A binder for this site on a CarD-family transcriptional regulator from Clostridium had to solve a mixed chemical problem: covering exposed aromatic side chains on a largely helical surface that also carried lysines, arginine and small polar groups.

Target sequence: MVINEQKVFVPNYGAGIMTKVEDSKSYDVNKKYVNIFILIDNINLYIPEDRLLDYRIRNITSKENLDKAFDIIKSKPQTIEKKWSKRYKKNNDKIKEGDFFQMCEVIRDLYYLKSKGTIPPGERRILDKVENMVGSEIALLLGIKIEAALGEIRKLGK

Starting minibinder: NEEELSNEEIFREVGLKESAIKELKAKGAVFDEEDLFLVFEKALESEDKKKVISILKQVKKKAPEFKDLVDETIETIEQ

The predicted pose of the binder on its target:
Amino acid sequence: MVINEQKVFVPNYGAGIMTKVEDSKSYDVNKKYVNIFILIDNINLYIPEDRLLDYRIRNITSKENLDKAFDIIKSKPQTIEKKWSKRYKKNNDKIKEGDFFQMCEVIRDLYYLKSKGTIPPGERRILDKVENMVGSEIALLLGIKIEAALGEIRKLGK
Amino acid sequence: NEEELSNEEIFREVGLKESAIKELKAKGAVFDEEDLFLVFEKALESEDKKKVISILKQVKKKAPEFKDLVDETIETIEQ
């Protein structure tokens, strides 16, 4: 692993490559910054290094967790909240938390609901968002394109 | 005697982006189902519960055919 590059996940943004910013002429010469290149949107986040935990930025998951992730997405959910508004809020909260397995549970639940019929537009947007977030993390972990990782995820929703 | 918000003001106060508000204005219509789900989504995401409940009560007046969804959304926010 290159010392200056670190594979991270940023809640609400997805997986990215974090690099340390050398001596900055920016806002505070006593502060060190990182740049995070986000794969999904091709955007750069410029964040003070000492604030990384405040943004809940984490390292990407490990390869050992991929089998469990796929098993979660393939599995039948134990319970599904019937009220749309409660389900929407719960799934959004999981995405904001940004836990890898919790996001896989969101995908599992929405795939199940989609297999039973159409889902509301808001939940279609949630599904697209969480697929891209998990897909970007898997893509970065395996060194493949996001589209390939999305393809593998979407095969599980049949 | 409550101050009545226009549809545009409802969208803005609930937190929709200006680009989304422009698209909704271009439709020129009263609330359709898609517009209402956008409002519900933003209300469920909001940290200002009192504000968004007030907005949702106005939505119920403007779109009474969606009363049950509005009431469900308010109930979820109040939990």
């Amino acid at each position: 692993m290159v010392i200056n590059e670190q594979k991270v996940f940023v809640p609400n943004y997805g997986a990215g490559i974090m690099t340390k910013v050398e001596d900055s002429k920016s806002y505070d010469v006593n502060k060190k910054y990182v740049n995070i290149f986000i794969l999904i949107d091709n955007i750069n986040l410029y964040i003070p290094e000492d604030r990384l935990l405040d943004y809940r930025i984490r390292n990407i998951t490990s390869k050992e967790n991929l089998d469990k992730a796929f098993d979660i997405i393939k599995s039948k959910p134990q319970t599904i909240e019937k009220k749309w508004s409660k389900r929407y809020k719960k799934n959004n909260d999981k995405i904001k938390e940004g836990d890898f397995f919790q996001m896989c549970e969101v995908i599992r639940d929405l795939y199940y609901l989609k297999s039973k019929g159409t889902i509301p537009p808001g939940e279609r947007r949630i599904l697209d968002k969480v697929e891209n977030m998990v897909g970007s993390e898997i893509a970065l972990l395996l060194g493949i394109k996001i589209e390939a990782a999305l393809g593998e995820i979407r095969k599980l929703g049949k | 005697n409550e101050e009545e918000l226009s549809n545009e003001e409802i969208f803005r106060e609930v937190g929709l982006k200006e680009s989304a508000i422009k698209e909704l204005k271009a439709k020129g219509a009263v609330f359709d189902e898609e517009d209402l789900f956008l409002v519900f989504e933003k209300a469920l995401e909001s940290e200002d519960k009192k504000k968004v409940i007030s907005i949702l009560k106005q939505v119920k007046k403007k779109a009474p055919e969606f009363k049950d969804l509005v009431d469900e959304t308010i109930e979820t926010i109040e939990q």

All structures and outcomes here are computed predictions, untested by experiment. Replaced residues belonged to the binder, and the partners they touched belonged to the target. The starting design, which bound through helices 3 and 5 in the model, was the first baseline.

## Trial 1: p.Leu38Glu/p.Leu44Thr

In helix 3, Leu38 grazed Arg125, while Leu44 packed against Trp84, Ser85 and Tyr88. Binding-wise, the variant was predicted to be impaired. No reliable pose emerged. Small, polar threonine may have covered the aromatic rings poorly, though Glu38 could also have contributed.

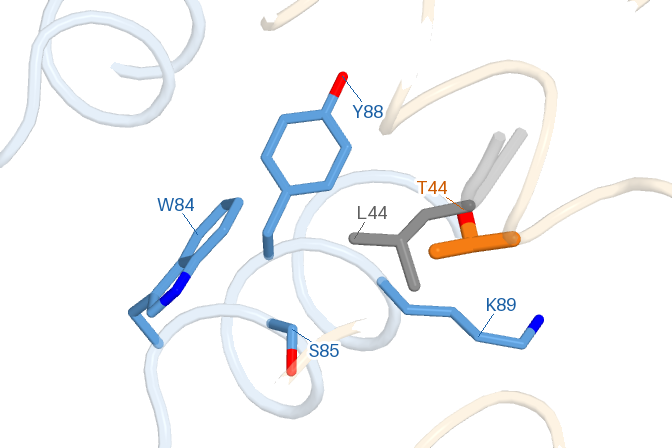
p.Leu44Thr beside target Trp84, Ser85, Tyr88 and Lys89, with the old side chain gray, the new one orange and target residues blue. Only one of the repeated predictions is pictured each time, with dashes for its possible hydrogen bonds; only those that persist from model to model count as bonds in the text.

## Trial 2: p.Glu41Asp/p.Glu45Pro

Glu41, in helix 3, touched Trp84, Tyr88 and Gly122, hydrogen-bonded to the Gly122 backbone and formed a salt bridge with Arg125. One turn along, Glu45 hydrogen-bonded to Tyr88. With these replacements, the binder was expected to bind far less avidly. Its placement became uncertain. Aspartate has less reach, and proline may have disrupted the helix.

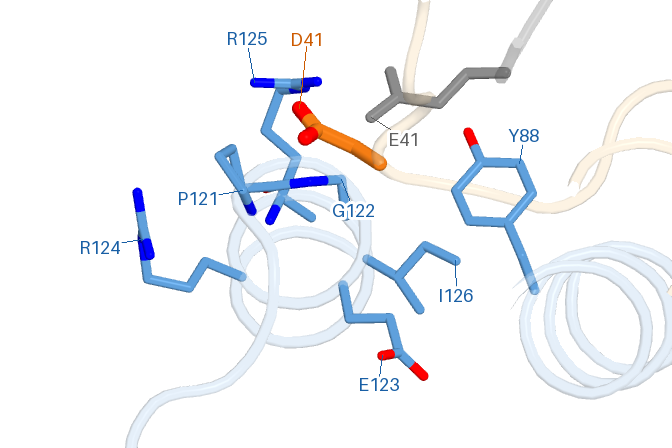
p.Glu41Asp, overlaid on the earlier pose, near target Tyr88, Gly122 and Arg125.

## Trial 3: p.Glu34Ser/p.Glu72Tyr

Glu34, in helix 3, touched Pro121 and paired with Arg125. Glu72, in helix 5, lay against Lys83 and Ser85, hydrogen-bonding to Ser85 and the backbone of Trp84 and Ser85. In this variant, predicted recognition was far poorer than in the baseline. No dependable complex formed, perhaps because tyrosine could not mimic a carboxylate accepting backbone hydrogen bonds. The share due to Ser34 was unknown.

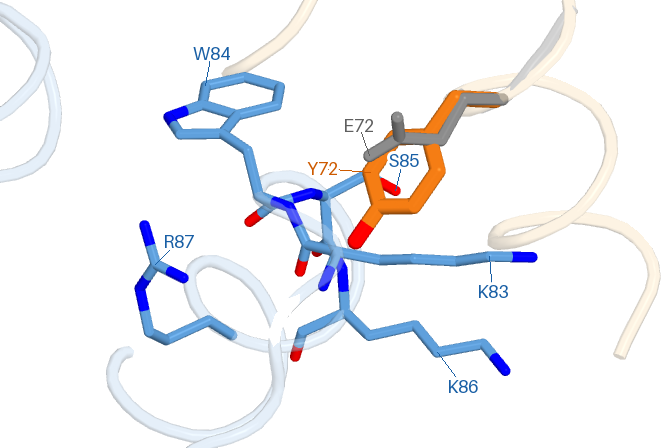
p.Glu72Tyr, overlaid on the earlier pose, near target Lys83, Trp84 and Ser85.

## Trial 4: p.Glu41Trp/p.Glu72Ile

Hydrophobic residues replaced the glutamates that engaged Gly122 and Arg125 (Glu41) and Trp84 and Ser85 (Glu72). Where this was done, computed affinity fell steeply. The pose was unresolved. Losing two polar anchors together probably outweighed any added nonpolar surface.

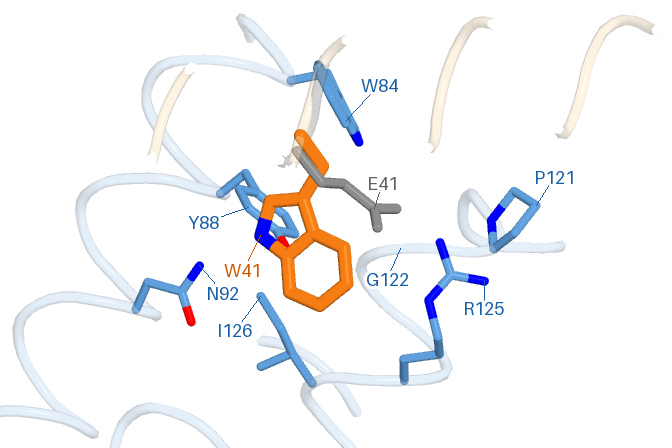
p.Glu41Trp, overlaid on the earlier pose, near target Trp84, Tyr88, Gly122 and Arg125.

## Trial 5: p.Phe40Lys

Phe40, in helix 3, rested against Trp84. After its replacement, the binder was predicted to bind much more loosely. It found no convincing pose. This single change suggested that position 40 needed hydrophobic packing, and that extra positive charge suited this basic surface poorly.

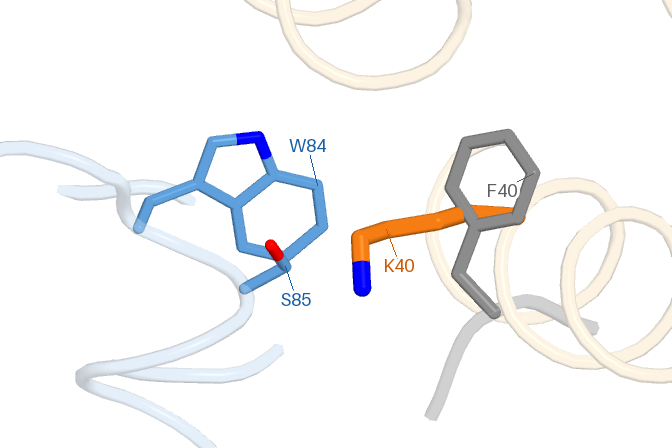
p.Phe40Lys beside target Trp84 and Ser85.

## Trial 6: p.Phe37Thr/p.Glu41Gln

Phe37, in helix 3, also packed on Trp84, while Glu41 paired with Arg125. Binding-wise, the modelled variant was impaired. Its docking was unreliable. Threonine offered less nonpolar surface and glutamine could not form a salt bridge; either might have been responsible.

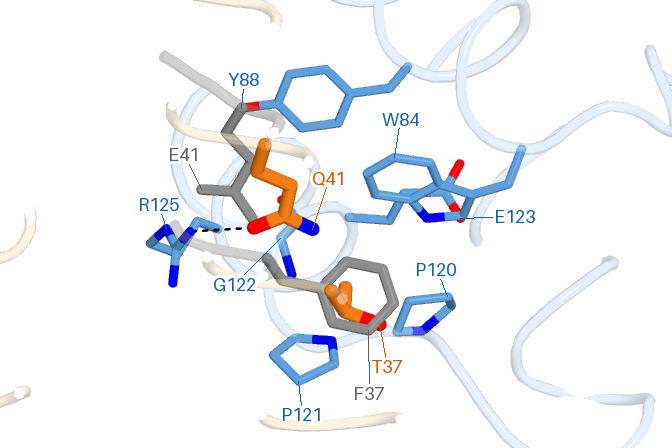
p.Phe37Thr/p.Glu41Gln near target Trp84, Tyr88, Gly122 and Arg125.

## Trial 7: p.Phe37Tyr

This replacement added a hydroxyl to the ring that Phe37 laid against Trp84. With it, the binder was expected to bind about as before. Tyr37 kept the contact, so the hydroxyl apparently neither helped nor hindered. Phe37 stayed in the baseline.

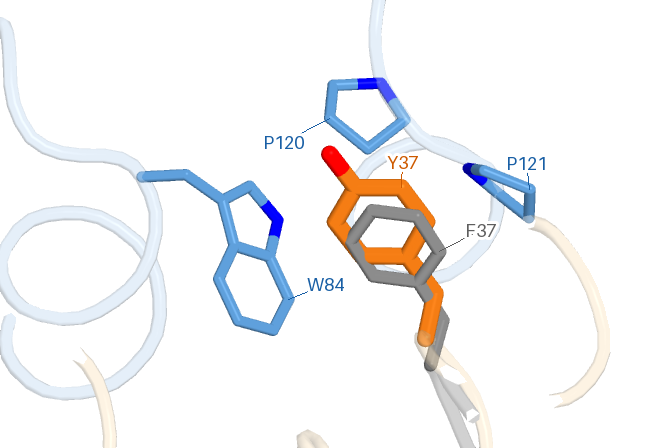
p.Phe37Tyr beside target Trp84, Pro120 and Pro121.

## Trial 8: p.Glu45Leu

Glu45 had contributed a hydrogen bond to Tyr88. In the leucine variant, predicted recognition was improved over the baseline. Leu45 packed against Tyr88 and Asn92, and covering the ring was probably worth more than the hydrogen bond. This variant became the baseline.

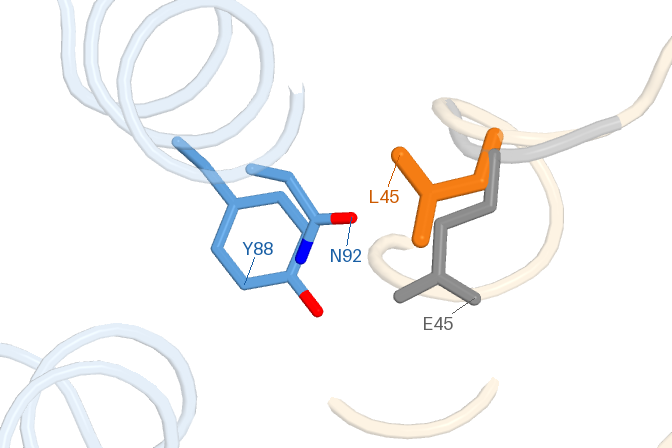
p.Glu45Leu beside target Tyr88 and Asn92.

## Trial 9: p.Leu44Ile/p.Glu72Asp

Leu44 covered Trp84, Ser85 and Tyr88, and Glu72 bonded to Trp84 and Ser85. Where both were replaced, modelled affinity was roughly preserved. Ile44 kept the packing and reached Lys89, while Asp72 held only a backbone hydrogen bond with Ser85. Conserving each residue's chemical character seemed sufficient, although a gain could have masked a loss. Neither was retained.

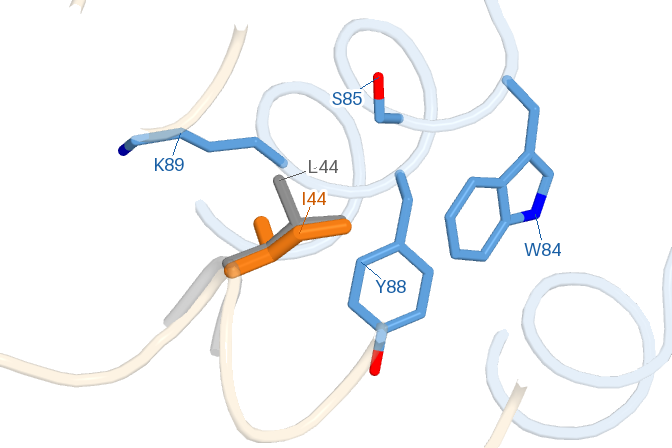
p.Leu44Ile beside target Trp84, Ser85, Tyr88 and Lys89.

## Trial 10: p.Leu38Ala/p.Glu75Pro

Leu38 now packed against Arg125, and Glu75, in helix 5, formed a salt bridge with Lys83. After these replacements, the binder was predicted to bind more loosely. Ala38 only brushed Arg125, and Pro75 had no lasting partner. New contacts from binder Leu69 to Trp84 and binder Thr73 to Ser85 apparently could not offset those losses or possible helix strain from proline.

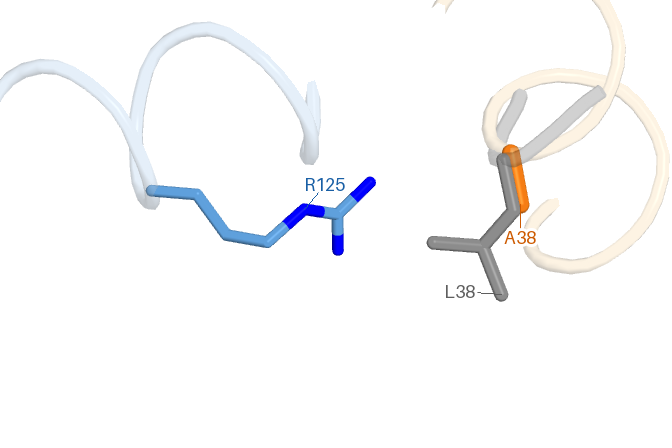
p.Leu38Ala beside target Arg125.

## Trial 11: p.Glu41Thr

In the baseline, Glu41 touched Tyr88, hydrogen-bonded to Gly122 and paired with Arg125. Binding-wise, the threonine variant was computed to be impaired. Thr41 packed on Trp84 and Tyr88 but made neither polar interaction, and binder Glu34 left Pro121. The position seemed to need a long acidic side chain, consistent with the earlier variants.

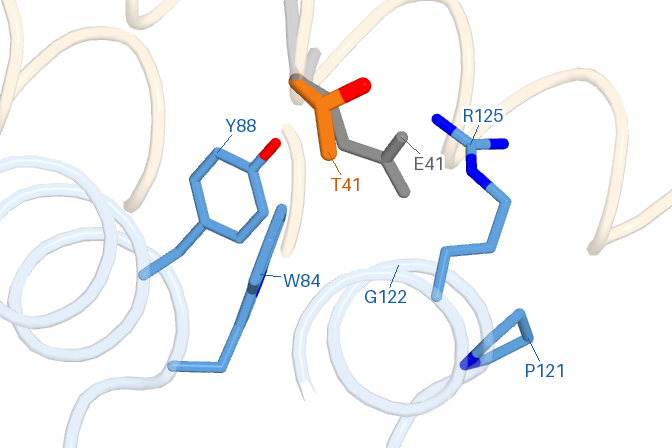
p.Glu41Thr near target Trp84, Tyr88, Gly122 and Arg125.

## Trial 12: p.Glu72Tyr/p.Thr76Tyr

Glu72 and its helix 5 neighbour Thr76 both hydrogen-bonded to Ser85, and Thr76 also touched Lys86. With two tyrosines there, the binder was expected to bind far less avidly. No credible pose remained, plausibly because bulky rings crowded the close polar network around Ser85.

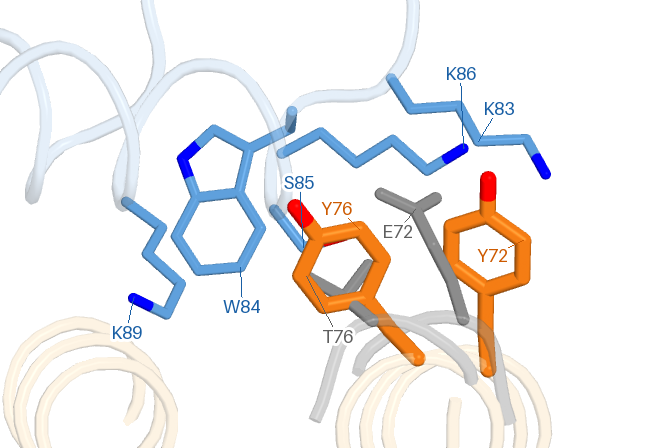
p.Glu72Tyr/p.Thr76Tyr, overlaid on the earlier pose, near target Lys83, Trp84, Ser85, Lys86 and Lys89.

## Trial 13: p.Leu45Ile/p.Glu72Arg

Leu45 lay on Tyr88 and Asn92, while Glu72 sat against Lys83 and Ser85. In this variant, modelled recognition was far poorer than in the baseline. The binder could not be placed with confidence. Reversing the charge beside Lys83 was the likelier cause, though Ile45 was never tested alone.

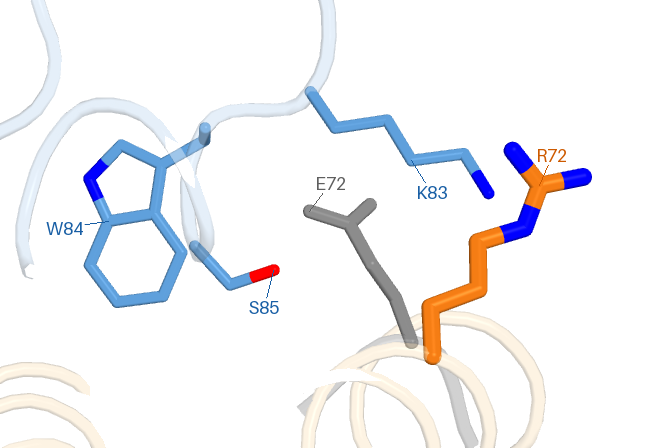
p.Glu72Arg, overlaid on the earlier pose, near target Lys83, Trp84 and Ser85.

## Trial 14: p.Leu38Val

Leu38 leaned on Arg125. Where valine replaced it, predicted affinity slipped. Val38 scarcely reached the arginine, and binder Glu34 lost both Pro121 and its Arg125 salt bridge. As with alanine, the side chain was probably too short to support this edge of the interface.

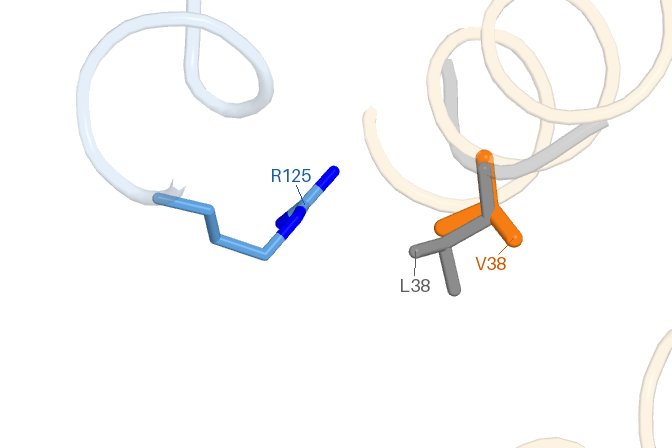
p.Leu38Val beside target Arg125.

## Trial 15: p.Phe40Ile/p.Glu72Tyr

Phe40 packed on Trp84, whose backbone bonded to Glu72. After both were replaced, the binder was expected to bind much more loosely. There was no trustworthy pose. Every Tyr72 variant had fared similarly, so little could be inferred about Ile40.

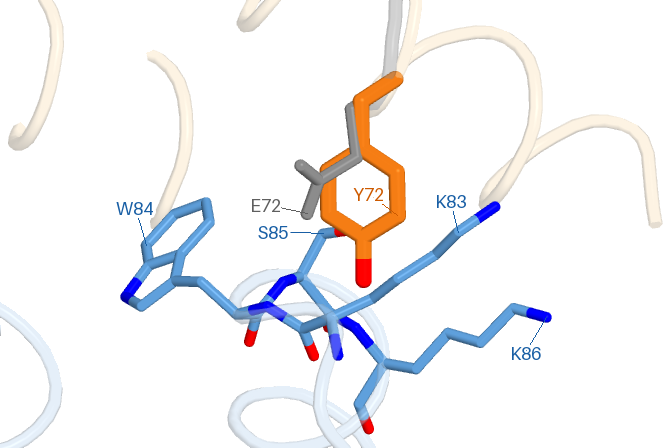
p.Glu72Tyr, overlaid on the earlier pose, near target Lys83, Trp84, Ser85 and Lys86.

## Trial 16: p.Glu34Arg/p.Phe40Leu

Glu34 contacted Pro121 and Arg125, and Phe40 contacted Trp84. Binding-wise, the variant was predicted to be improved. Leu40 kept the Trp84 packing, while Arg34 had no stable partner. Binder Phe37 lost a contact with Pro121, and binder Glu41 stopped packing on Gly122. These contacts did not explain the gain, though the Glu34 salt bridge appeared dispensable here. Both replacements entered the baseline.

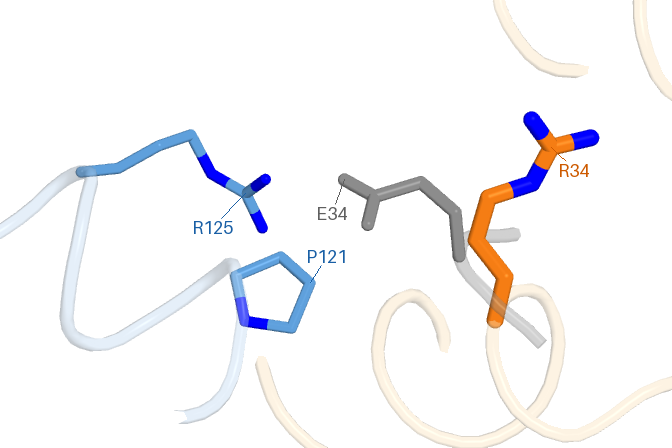
p.Glu34Arg near target Pro121 and Arg125.

## Trial 17: p.Phe37Leu/p.Gln79Glu

Phe37 packed on Trp84, and Gln79, in the binder's C-terminal loop, grazed Lys86. With these replacements, the binder was expected to bind more avidly. Leu37 still covered Trp84, Glu79 formed a salt bridge with Lys86, and binder Thr76 gained contact with Lys89. The new charge pair was a plausible cause, but neither replacement was isolated. Both were kept.

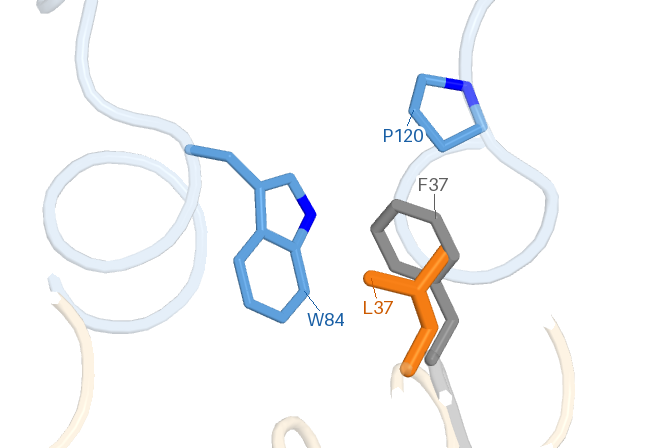
p.Phe37Leu beside target Trp84 and Pro120.

## The resulting design

The best design carried p.Glu34Arg/p.Phe37Leu/p.Phe40Leu/p.Glu45Leu/p.Gln79Glu. It was predicted to bind far better than the start, with a confidently modelled interface.

Final sequence: NEEELSNEEIFREVGLKESAIKELKAKGAVFDERDLLLVLEKALLSEDKKKVISILKQVKKKAPEFKDLVDETIETIEE

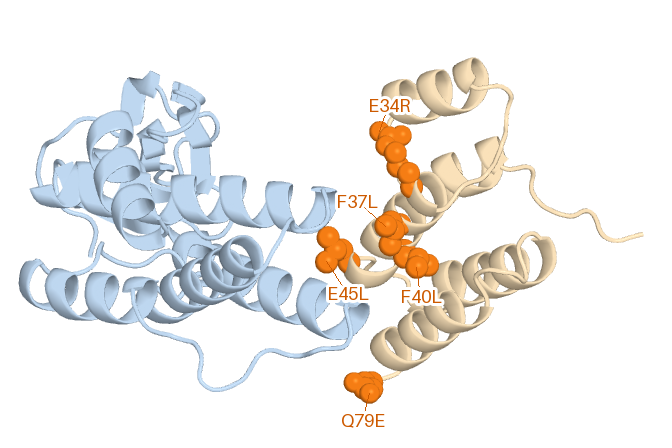
The final complex, with the target pale blue, the binder pale orange and side chains differing from the start as orange spheres.

The predictions favored hydrophobic cover for target Trp84 and Tyr88, supplied by binder positions 37, 40, 44 and 45. Leucine served at all four, so aromatic partners were unnecessary. Binder Leu38 was also preferred to shorter residues beside target Arg125.

Around that core, the models favored acidic and small polar groups: binder Glu41 for target Arg125, and binder Glu72 (with aspartate apparently tolerated) and Thr76 for target Ser85. Binder Glu47 and Glu79 added salt bridges to target Lys96 and Lys86. The predictions argued against lysine at binder position 40, shortening or neutralizing Glu41, and bulky, hydrophobic or basic residues at 72. Threonine at 37 or 44 and proline in either contact helix also looked unfavorable, though these were only tested alongside other replacements.